# Mutations of an antibody Fv against a RalGPS1-like protein

The target was a RalGPS1-like Ras-specific guanine nucleotide-releasing factor from a placental mammal, possibly a single domain of it. The binding site ran along a helix and spread onto neighbouring strands and loops.

Target sequence: MEGPLRRKTLLKEGRKPALASWSRYWVILSGSTLLYYGAKSLRGTDRKHYKSTPGKKVSIVGWMVQLPDDPEHPDIFQLNNPEKGNVYKFQTGSRFHAILWHKHLDDACKSNRPQ

Starting antibody Fv: VH: EVQLQESGPSLVKPSQTLSLTCSVTGDSVSSNVWSWIRKFPGNKLEYMGYIYLSGSTDYHPSLKSRISITRDTSKNQHYLQLSSVTTEDTATYYCANFTLQYWGEGTLVTVSA VL: DIVLTQSPATLSVTPGDSVSLSCRASQSVDNYLHWYQQKSHESPRLLIKYTSTLESGIPSRFSGSGSGTDFTLSINSVETEDFGMYFCQQTGQDSLTFGGGTKLEIK

Backbone model:
């Protein structure tokens, strides 16, 4: 599962950050690992508009993902690391993609770690 | 391998409720997002709606007043109900996964007096 | 709703011909356009996802191209098993929609 996402940090170690902004990433879910590729340009959703090497790599085993039922923001999902108290909001661009990401992330959060 | 099979009556009278069952094997019904699609005479396809992992649903706007998609995790099944049917609801009904990679065989439902 | 208009409605060809099927969207769907095949008495089969990504097990004679509002399914050297209906579908906007279909038939 991969594609363009915008991410905003809602909580960092249980606390609201002083400033929170949307950042653009190309995100790859490989097994239970998220790989984040930062944007190279202000706009554009094709893979070429993102860096070729990942800036972040994180295991999400034991994390939780939520699909809010908010008609004003239908394209959003949230990803939570309960052990560290980190909460991230993601914007996918459509309700279909929010559901698709939620499904794959939920599987990955609950998986017995892939070898 | 995920396998899907529709079942239910092939003939329904106008104003009645059409009820179909999708039996799922090779996956848990609670672990995926499941869809219903229908194909009208003349080869027109319509995406009817789906049921999420949580059990919440999303329906095509033209069907919202008449459609219900539910599931039973103990039987590993999900269900379509379409109320107040007319002859215009005559179609082949398919269940599928969310991304339409796996389709049931389809079941023809005729709505006739 | 996004209207997907497929053309031609019917395409008559001889095996070995190469063909292109068109799908046009009423507004941009980015690359969120998918292609399905349905043969007589069979369920639809996913051929191409996200405009150009071939589904596993689909022969390489099938290919997809386009972006935004204008999309093409190409079949290089049509084989006898390729005759049937072809549908485009979009997932870029609410109310997921299908095109009206193109029938590929033997000349």
């Amino acid at each position: 599962m991969e594609g363009p996402l915008r991410r905003k940090t809602l909580l960092k170690e249980g606390r609201k950050p002083a400033l929170a902004s949307w950042s653009r990433y190309w995100v790859i879910l490989s097994g239970s690992t998220l790989l984040y590729y930062g944007a190279k340009s202000l706009r554009g959703t094709d893979r070429k508009h993102y860096k070729s090497t990942p800036g972040k790599k994180v295991s999400i085993v034991g994390w939780m993902v939520q699909l809010p039922d908010d008609p004003e923001h239908p394209d959003i999902f949230q990803l939570n690391n309960p052990e560290k108290g980190n909460v991230y909001k993601f914007q996918t661009g459509s309700r279909f993609h929010a559901i698709l990401w939620h499904k794959h992330l939920d599987d990955a959060c609950k998986s017995n770690r892939p070898q | 391998e995920v396998q899907l099979q529709e079942s239910g009556p092939s003939l329904v009278k106008p104003s009645q409720t059409l009820s179909l069952t999708c039996s799922v094997t090779g996956d848990s019904v609670s672990s995926n997002v499941w869809s219903w699609i229908r194909k009208f005479p003349g080869n027109k396809l319509e995406y009817m709606g789906y049921i999420y992992l949580s059990g919440s649903t999303d329906y095509h706007p033209s069907l919202k007043s008449r459609i219900s998609i539910t599931r039973d995790t103990s039987k590993n099944q999900h269900y379509l109900q379409l109320s107040s049917v007319t002859t215009e609801d005559t179609a082949t009904y398919y269940c599928a996964n969310f991304t339409l990679q796996y389709w049931g065989e389809g079941t023809l439902v005729t709505v006739s007096a | 709703d996004i209207v997907l208009t497929q053309s031609p409605a019917t395409l008559s060809v001889t095996p070995g011909d190469s063909v292109s099927l068109s799908c046009r969207a009423s507004q941009s769907v980015d690359n969120y356009l998918h292609w399905y095949q349905q043969k007589s008495h069979e369920s639809p089969r996913l051929l191409i996802k996200y405009t150009s990504t071939l589904e596993s097990g689909i022969p390489s004679r099938f290919s997809g191209s386009g972006s935004g509002t204008d999309f093409t399914l190409s079949i290089n050297s049509v084989e006898t098993e390729d005759f049937g209906m072809y549908f485009c579908q979009q997932t870029g906007q609410d109310s997921l929609t299908f095109g009206g279909g193109t029938k590929l038939e033997i000349k």

Numbering is sequential along each chain. Antibody residues are marked heavy or light, and unmarked residues belong to the target. All structures were modelled, so every effect on binding is a prediction and not a measurement.

At the start, the heavy chain lay against Ile99, Lys103 and Asp106 on the helix, the light chain reached His97, and both met Phe96. Each candidate was made from, and compared with, the best design so far, called the template.

## The helix and the light-chain loops

The first candidate changed heavy leucine 53 to arginine. Its predicted affinity was higher than that of the starting design. In CDR-H2, the leucine had rested against Lys103 and Asp106. Arginine kept the Lys103 contact and formed salt bridges with Asp106 and Asp107, which probably outweighed having a like charge near the lysine. This candidate became the template.

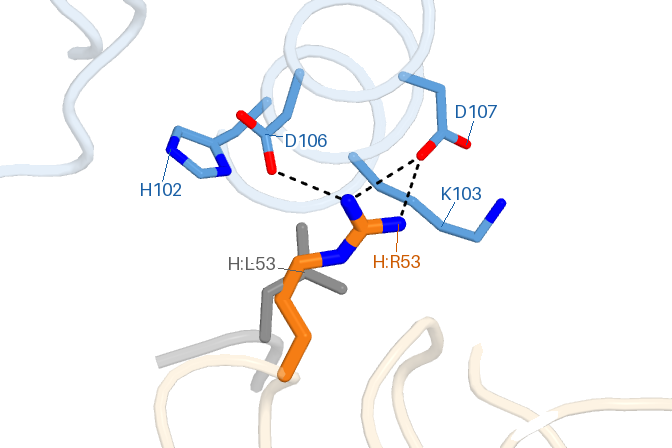
Heavy leucine 53 to arginine, with the old side chain gray, the new one orange, and target His102, Lys103, Asp106 and Asp107 blue. Dashes in these pictures mark polar contacts in a single prediction; the discussion ignores those that don't recur across predictions.

Three light-chain mutations came together: tyrosine 50 to valine, threonine 91 to proline and aspartate 94 to glutamate. The modelled interaction lost a great deal of strength against the template. Light Tyr50 had grazed His97 and Leu100, light Thr91 had leaned on Phe96, and light Asp94 had hydrogen-bonded to the Arg95 backbone. No reliable pose emerged, so the loss could not be traced to one mutation.

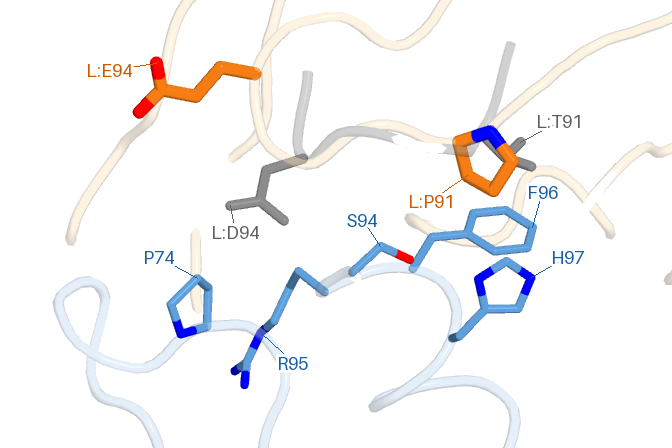
Light threonine 91 to proline and aspartate 94 to glutamate, beside target Ser94, Arg95, Phe96 and His97.

Light threonine 51 to isoleucine was expected to make binding neither stronger nor weaker. Neither side chain at this CDR-L2 position touched the target consistently, and the template stayed as it was.

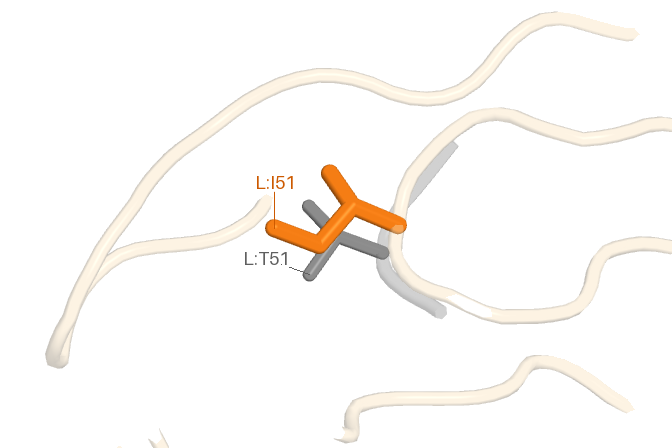
Light threonine 51 to isoleucine, with no target residue near enough to draw.

With heavy arginine 53 changed to phenylalanine, the template was predicted to remain by far the better binder. The candidate could not be placed on the target with confidence. An uncharged ring cannot pair with Asp106 and Asp107, which plausibly contributed.

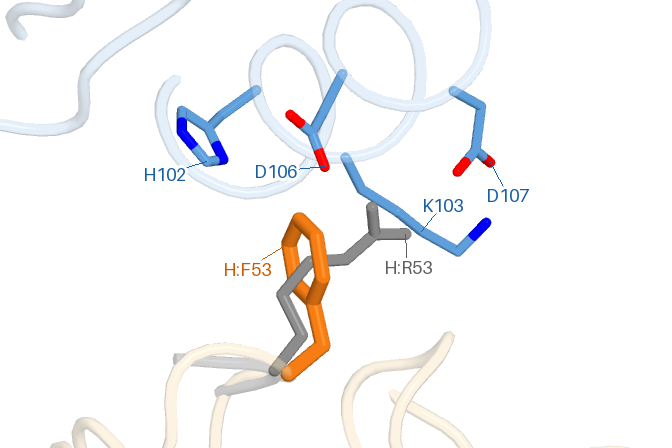
Heavy arginine 53 to phenylalanine, beside target His102, Lys103, Asp106 and Asp107.

The next candidate combined light asparagine 31 to serine, threonine 51 to isoleucine and glutamine 93 to glycine. Computed binding was stronger, and all three were carried forward. Light positions 31 and 51 had made no lasting contact. Now light Ser31 lay against Thr45 and hydrogen-bonded to it through its own backbone, while light Ile51 met Asp46. Light Gly93 gave up a faint touch on Ser94.

Elsewhere, light Tyr32 reached Pro4 and the Thr92 backbone, and heavy Thr99 met Leu100, while some other heavy-chain contacts lapsed. The Fv seemed to have resettled toward the target's loops. The isoleucine had done little alone, and no single mutation could take the credit.

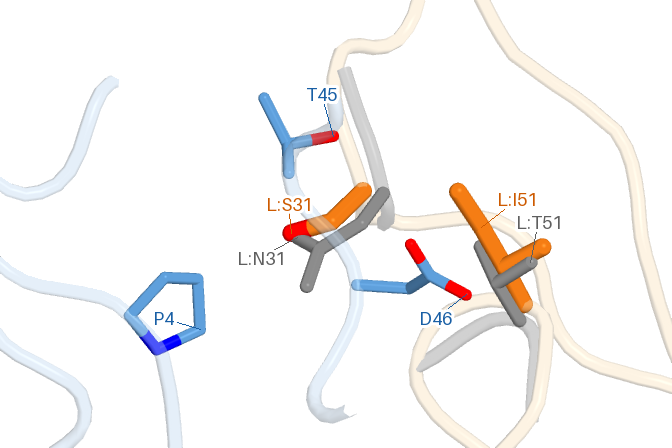
Light asparagine 31 to serine and threonine 51 to isoleucine, with the old binder laid onto the new pose, near target Pro4, Thr45 and Asp46.

## The heavy chain along the helix

Upon changing heavy tyrosine 50 to arginine, tyrosine 52 to leucine and arginine 53 to lysine, the complex was predicted to form far less readily. Heavy Arg50 and heavy Leu52 both lay against Ile99. Heavy Lys53 kept the salt bridges but no longer rested on Lys103, and the contacts of light Ser31 with Thr45 and heavy Thr99 with Leu100 disappeared. A charge beside hydrophobic Ile99 may have been costly, though this was not isolated. The salt bridges alone evidently did not secure the interface.

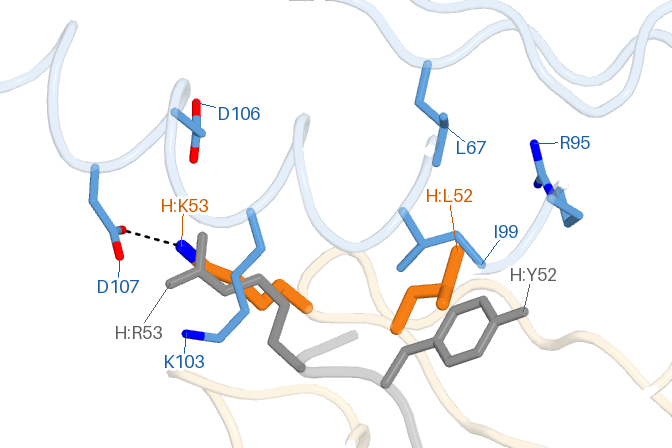
Heavy arginine 53 to lysine and tyrosine 52 to leucine, near target Arg95, Ile99, Lys103, Asp106 and Asp107.

Heavy valine 33 to isoleucine gave a higher modelled affinity than the template's. The valine, in CDR-H1, had by then no stable contact, whereas isoleucine reached Lys103. Its extra carbon probably found the hydrocarbon stretch of the lysine side chain. Light Tyr32 also gained Ser94, although light Ser31 lost its hydrogen bond. The mutation was kept.

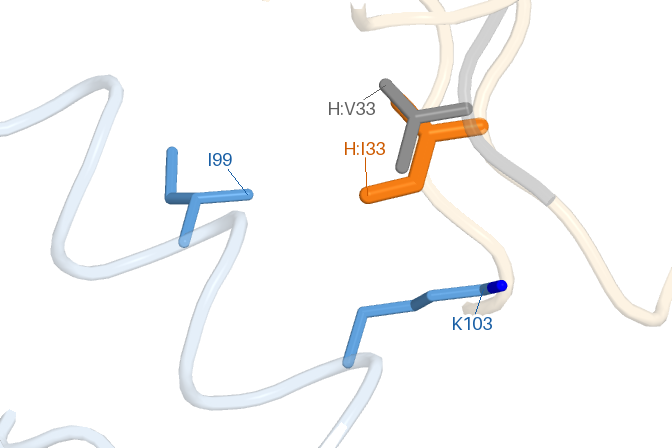
Heavy valine 33 to isoleucine, beside target Ile99 and Lys103.

Heavy asparagine 32 to tyrosine, tyrosine 52 to glutamate and arginine 53 to tryptophan were tested together. The predicted interaction kept roughly the template's strength. Heavy Trp53 stayed on Lys103 without the salt bridges, and heavy Glu52 let go of Ile99 and His102. Meanwhile heavy Tyr32, replacing an asparagine that had only brushed Lys103, pressed against it and hydrogen-bonded to His104. Gains may have offset losses, so the salt bridges appeared replaceable in this combination. It was not adopted.

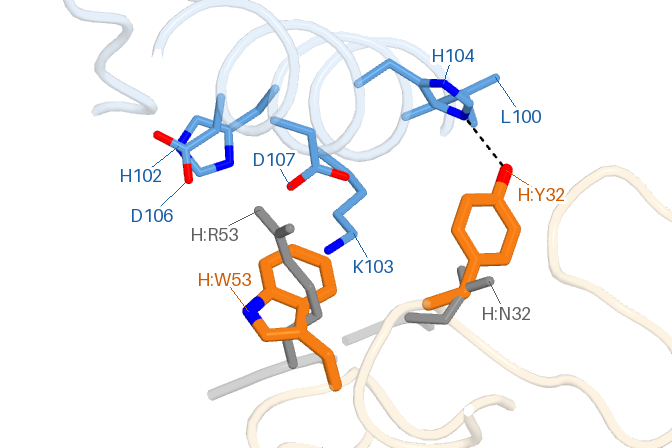
Heavy arginine 53 to tryptophan and asparagine 32 to tyrosine, near target Lys103, His104, Asp106 and Asp107.

## The CDR3 loops and the surrounding contacts

For light glycine 92 to threonine, there was reason to expect about the same binding. Both residues merely skimmed Gly93 and Ser94, so the added side chain seemed to have room but little to hold. The glycine stayed.

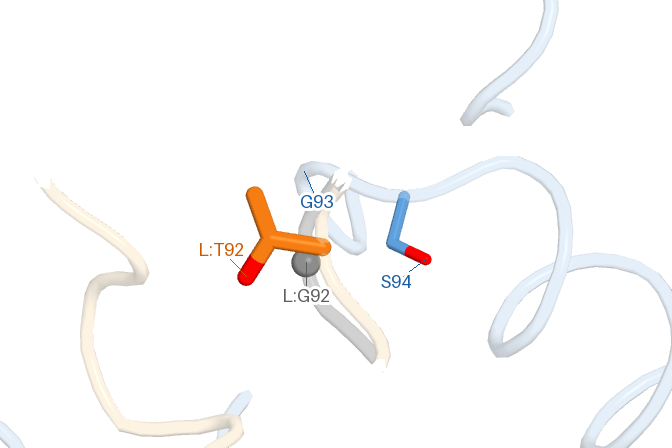
Light glycine 92 to threonine, beside target Gly93 and Ser94.

With heavy threonine 99 changed to serine, the template was outperformed in the prediction, and the serine was carried forward. Both residues sat against Leu100 from CDR-H3. Light Ser31 regained its hydrogen bond to Thr45, while heavy Tyr50 lost Ile99 and heavy Tyr52 lost its bond to His102. Removing a methyl group may have eased the fit, but the contacts gave no clear explanation.

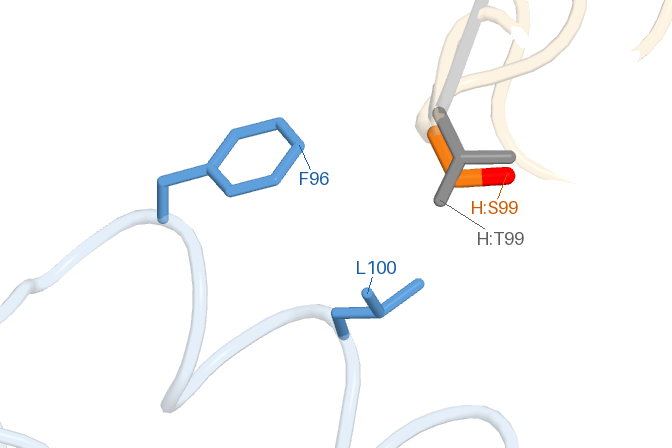
Heavy threonine 99 to serine, beside target Phe96 and Leu100.

Binding after light threonine 91 to methionine was computed to be much weaker. Methionine preserved the backbone hydrogen bond to Ser94 and the packing against Phe96 and His97, but it lacked the hydroxyl to hydrogen-bond with His97. That loss, perhaps with crowding from the longer side chain, was the likely cause.

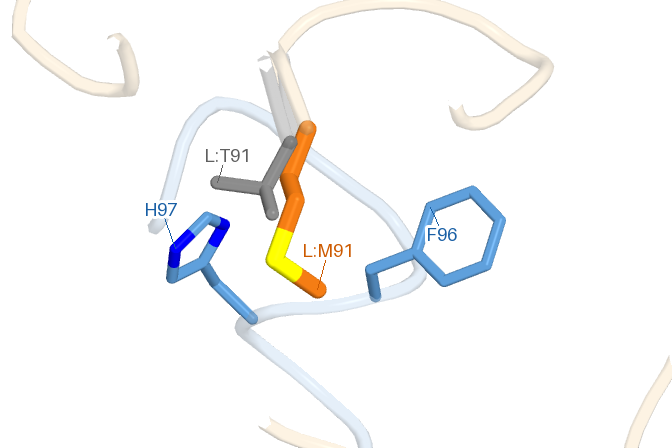
Light threonine 91 to methionine, beside target Phe96 and His97.

Upon changing heavy arginine 53 to isoleucine, heavy serine 99 to threonine and light serine 31 to asparagine, the modelled complex formed much less readily. Heavy Ile53 touched Lys103 but could not pair with the aspartates, heavy Thr99 still met Leu100, and light Asn31 scarcely reached Thr45. Light Lys49 also lost its salt bridge with Glu2. Both ends of the interface seemed to loosen, and the mutations' separate shares were unknown.

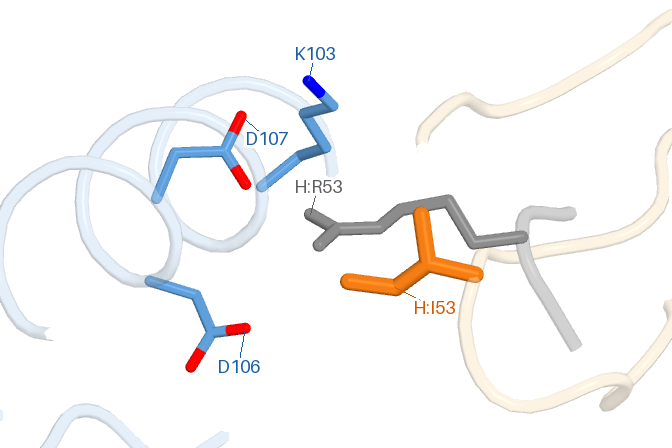
Heavy arginine 53 to isoleucine, beside target Lys103, Asp106 and Asp107.

Light leucine 96 to isoleucine seemingly left the predicted affinity where it was. Both isomers offered a similar hydrophobic surface to Phe96, and the leucine was retained.

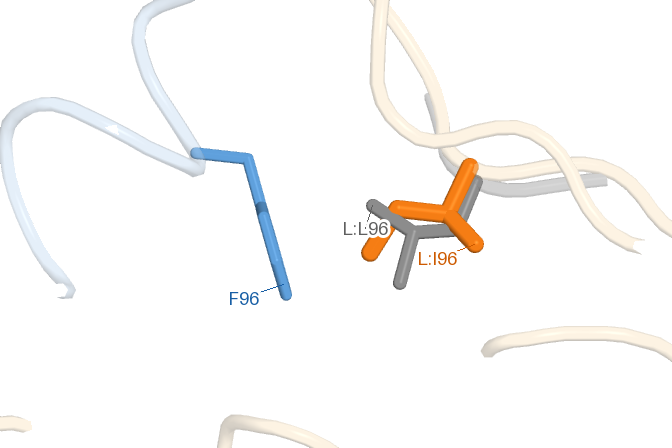
Light leucine 96 to isoleucine, beside target Phe96.

After heavy threonine 57 to serine, the computed interaction kept about the template's strength. This CDR-H2 position did not engage the target with either side chain, and the mutation was set aside.

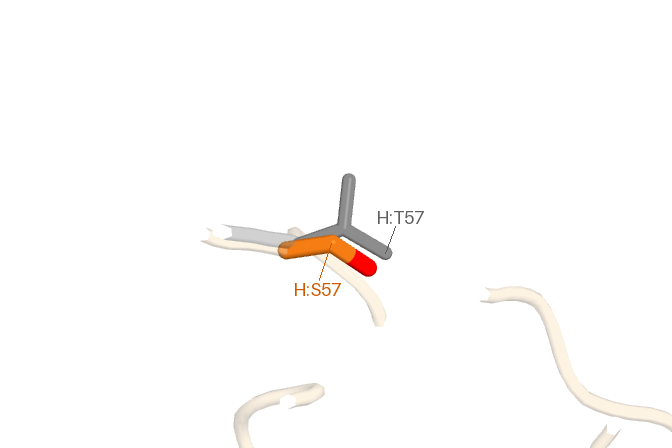
Heavy threonine 57 to serine, with no target residue within drawing range.

## The strands, the Thr45 loop and the Ile99 edge

Light serine 31 to threonine was expected to leave binding essentially unchanged. Threonine kept contact with Thr45, now hydrogen-bonding to that residue's backbone, and also reached Pro4 and Trp26. The added contact brought no evident benefit, so the serine stayed.

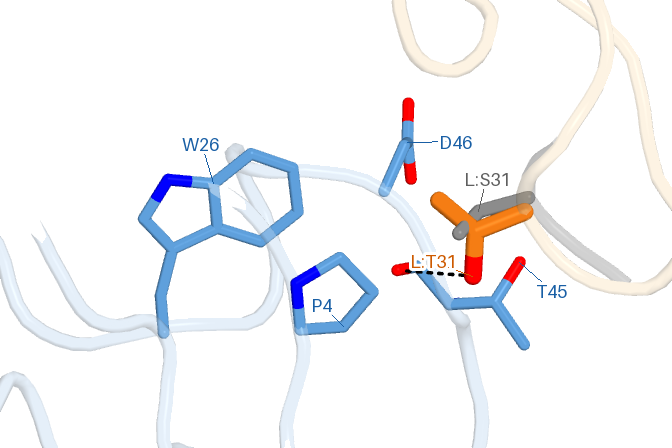
Light serine 31 to threonine, near target Pro4, Trp26, Thr45 and Asp46.

With light isoleucine 51 changed to glutamine, the template remained the better predicted binder. Glutamine still lay against Asp46, and light Ser31 added hydrogen bonding to Thr45, but light Tyr32 lost Ser94. A branched residue such as isoleucine or threonine may support this loop better, although the contacts did not settle the matter.

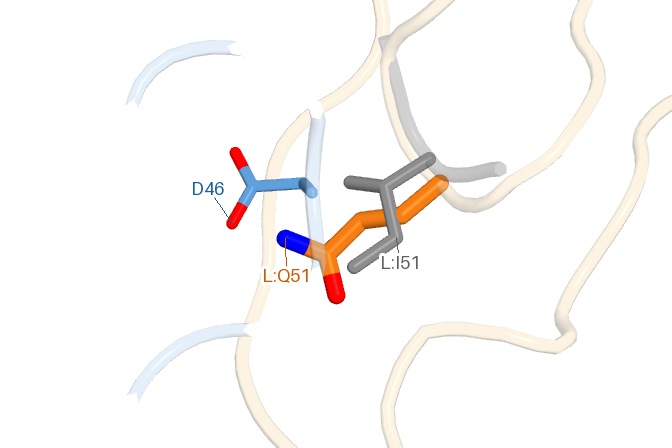
Light isoleucine 51 to glutamine, beside target Asp46.

Binding after light tyrosine 50 to glutamate was predicted to be far weaker. The tyrosine had hydrogen-bonded to the Glu2 backbone and nestled among Glu2, Gly3, Pro4, Trp26 and His97. Glutamate lost Trp26 and only grazed the rest, and the contacts of light Ser31 with Thr45 and heavy Ser99 with Leu100 lapsed too. This patch probably needed a broad ring, and a negative charge near Glu2 may have added repulsion.

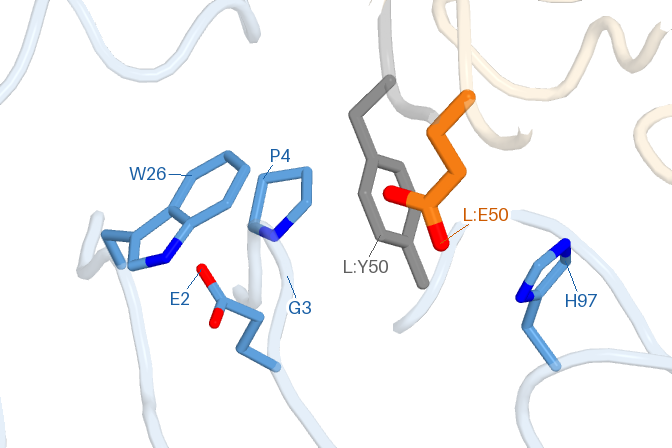
Light tyrosine 50 to glutamate, among target Glu2, Gly3, Pro4, Trp26 and His97.

Upon changing heavy tyrosine 52 to glycine, the modelled complex formed about as readily. The contact with Ile99 went with the ring, which suggested that it had contributed little. The template was left unchanged.

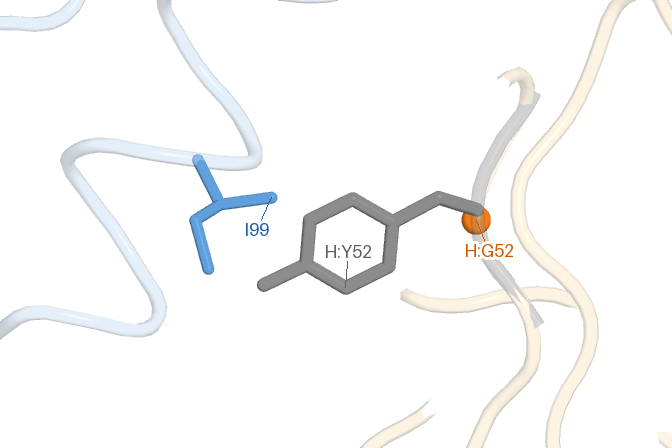
Heavy tyrosine 52 to glycine, beside target Ile99.

## What the target asked of a binder

The best design carried heavy Ile33, Arg53 and Ser99, and light Ser31, Ile51 and Gly93. It was predicted to bind far better than the starting Fv, with a confidently modelled interface.

Best design: VH: EVQLQESGPSLVKPSQTLSLTCSVTGDSVSSNIWSWIRKFPGNKLEYMGYIYRSGSTDYHPSLKSRISITRDTSKNQHYLQLSSVTTEDTATYYCANFSLQYWGEGTLVTVSA VL: DIVLTQSPATLSVTPGDSVSLSCRASQSVDSYLHWYQQKSHESPRLLIKYISTLESGIPSRFSGSGSGTDFTLSINSVETEDFGMYFCQQTGGDSLTFGGGTKLEIK

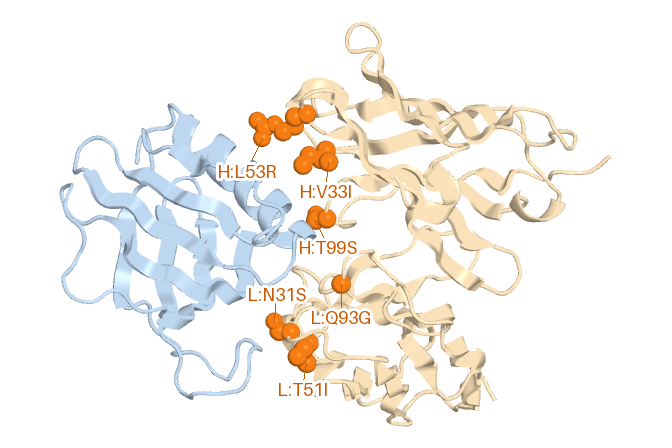
The whole final complex, with the target pale blue, the binder pale orange and the side chains that differ from the start as orange spheres.

On the helix, the predictions favored arginine at heavy 53 facing Asp106 and Asp107, isoleucine at heavy 33 against Lys103, and a small serine at heavy 99 beside Leu100. Phe96 was covered by heavy Phe98, which was never varied, and by either leucine or isoleucine at light 96.

On the light chain, they favored tyrosine at 50 over the strand patch and a short hydroxyl side chain at 91 for His97. Serine or threonine at light 31 and isoleucine at light 51 suited Thr45 and Asp46. Light Tyr32, light Lys49 and light Ser52 also held this side, but were not tested.

The predictions argued against glutamate at light 50, methionine at light 91, glutamine at light 51, and giving up heavy Arg53 without compensating contacts. Heavy 52, heavy 57 and light 92 tolerated the single mutations tried and appeared the freest to vary.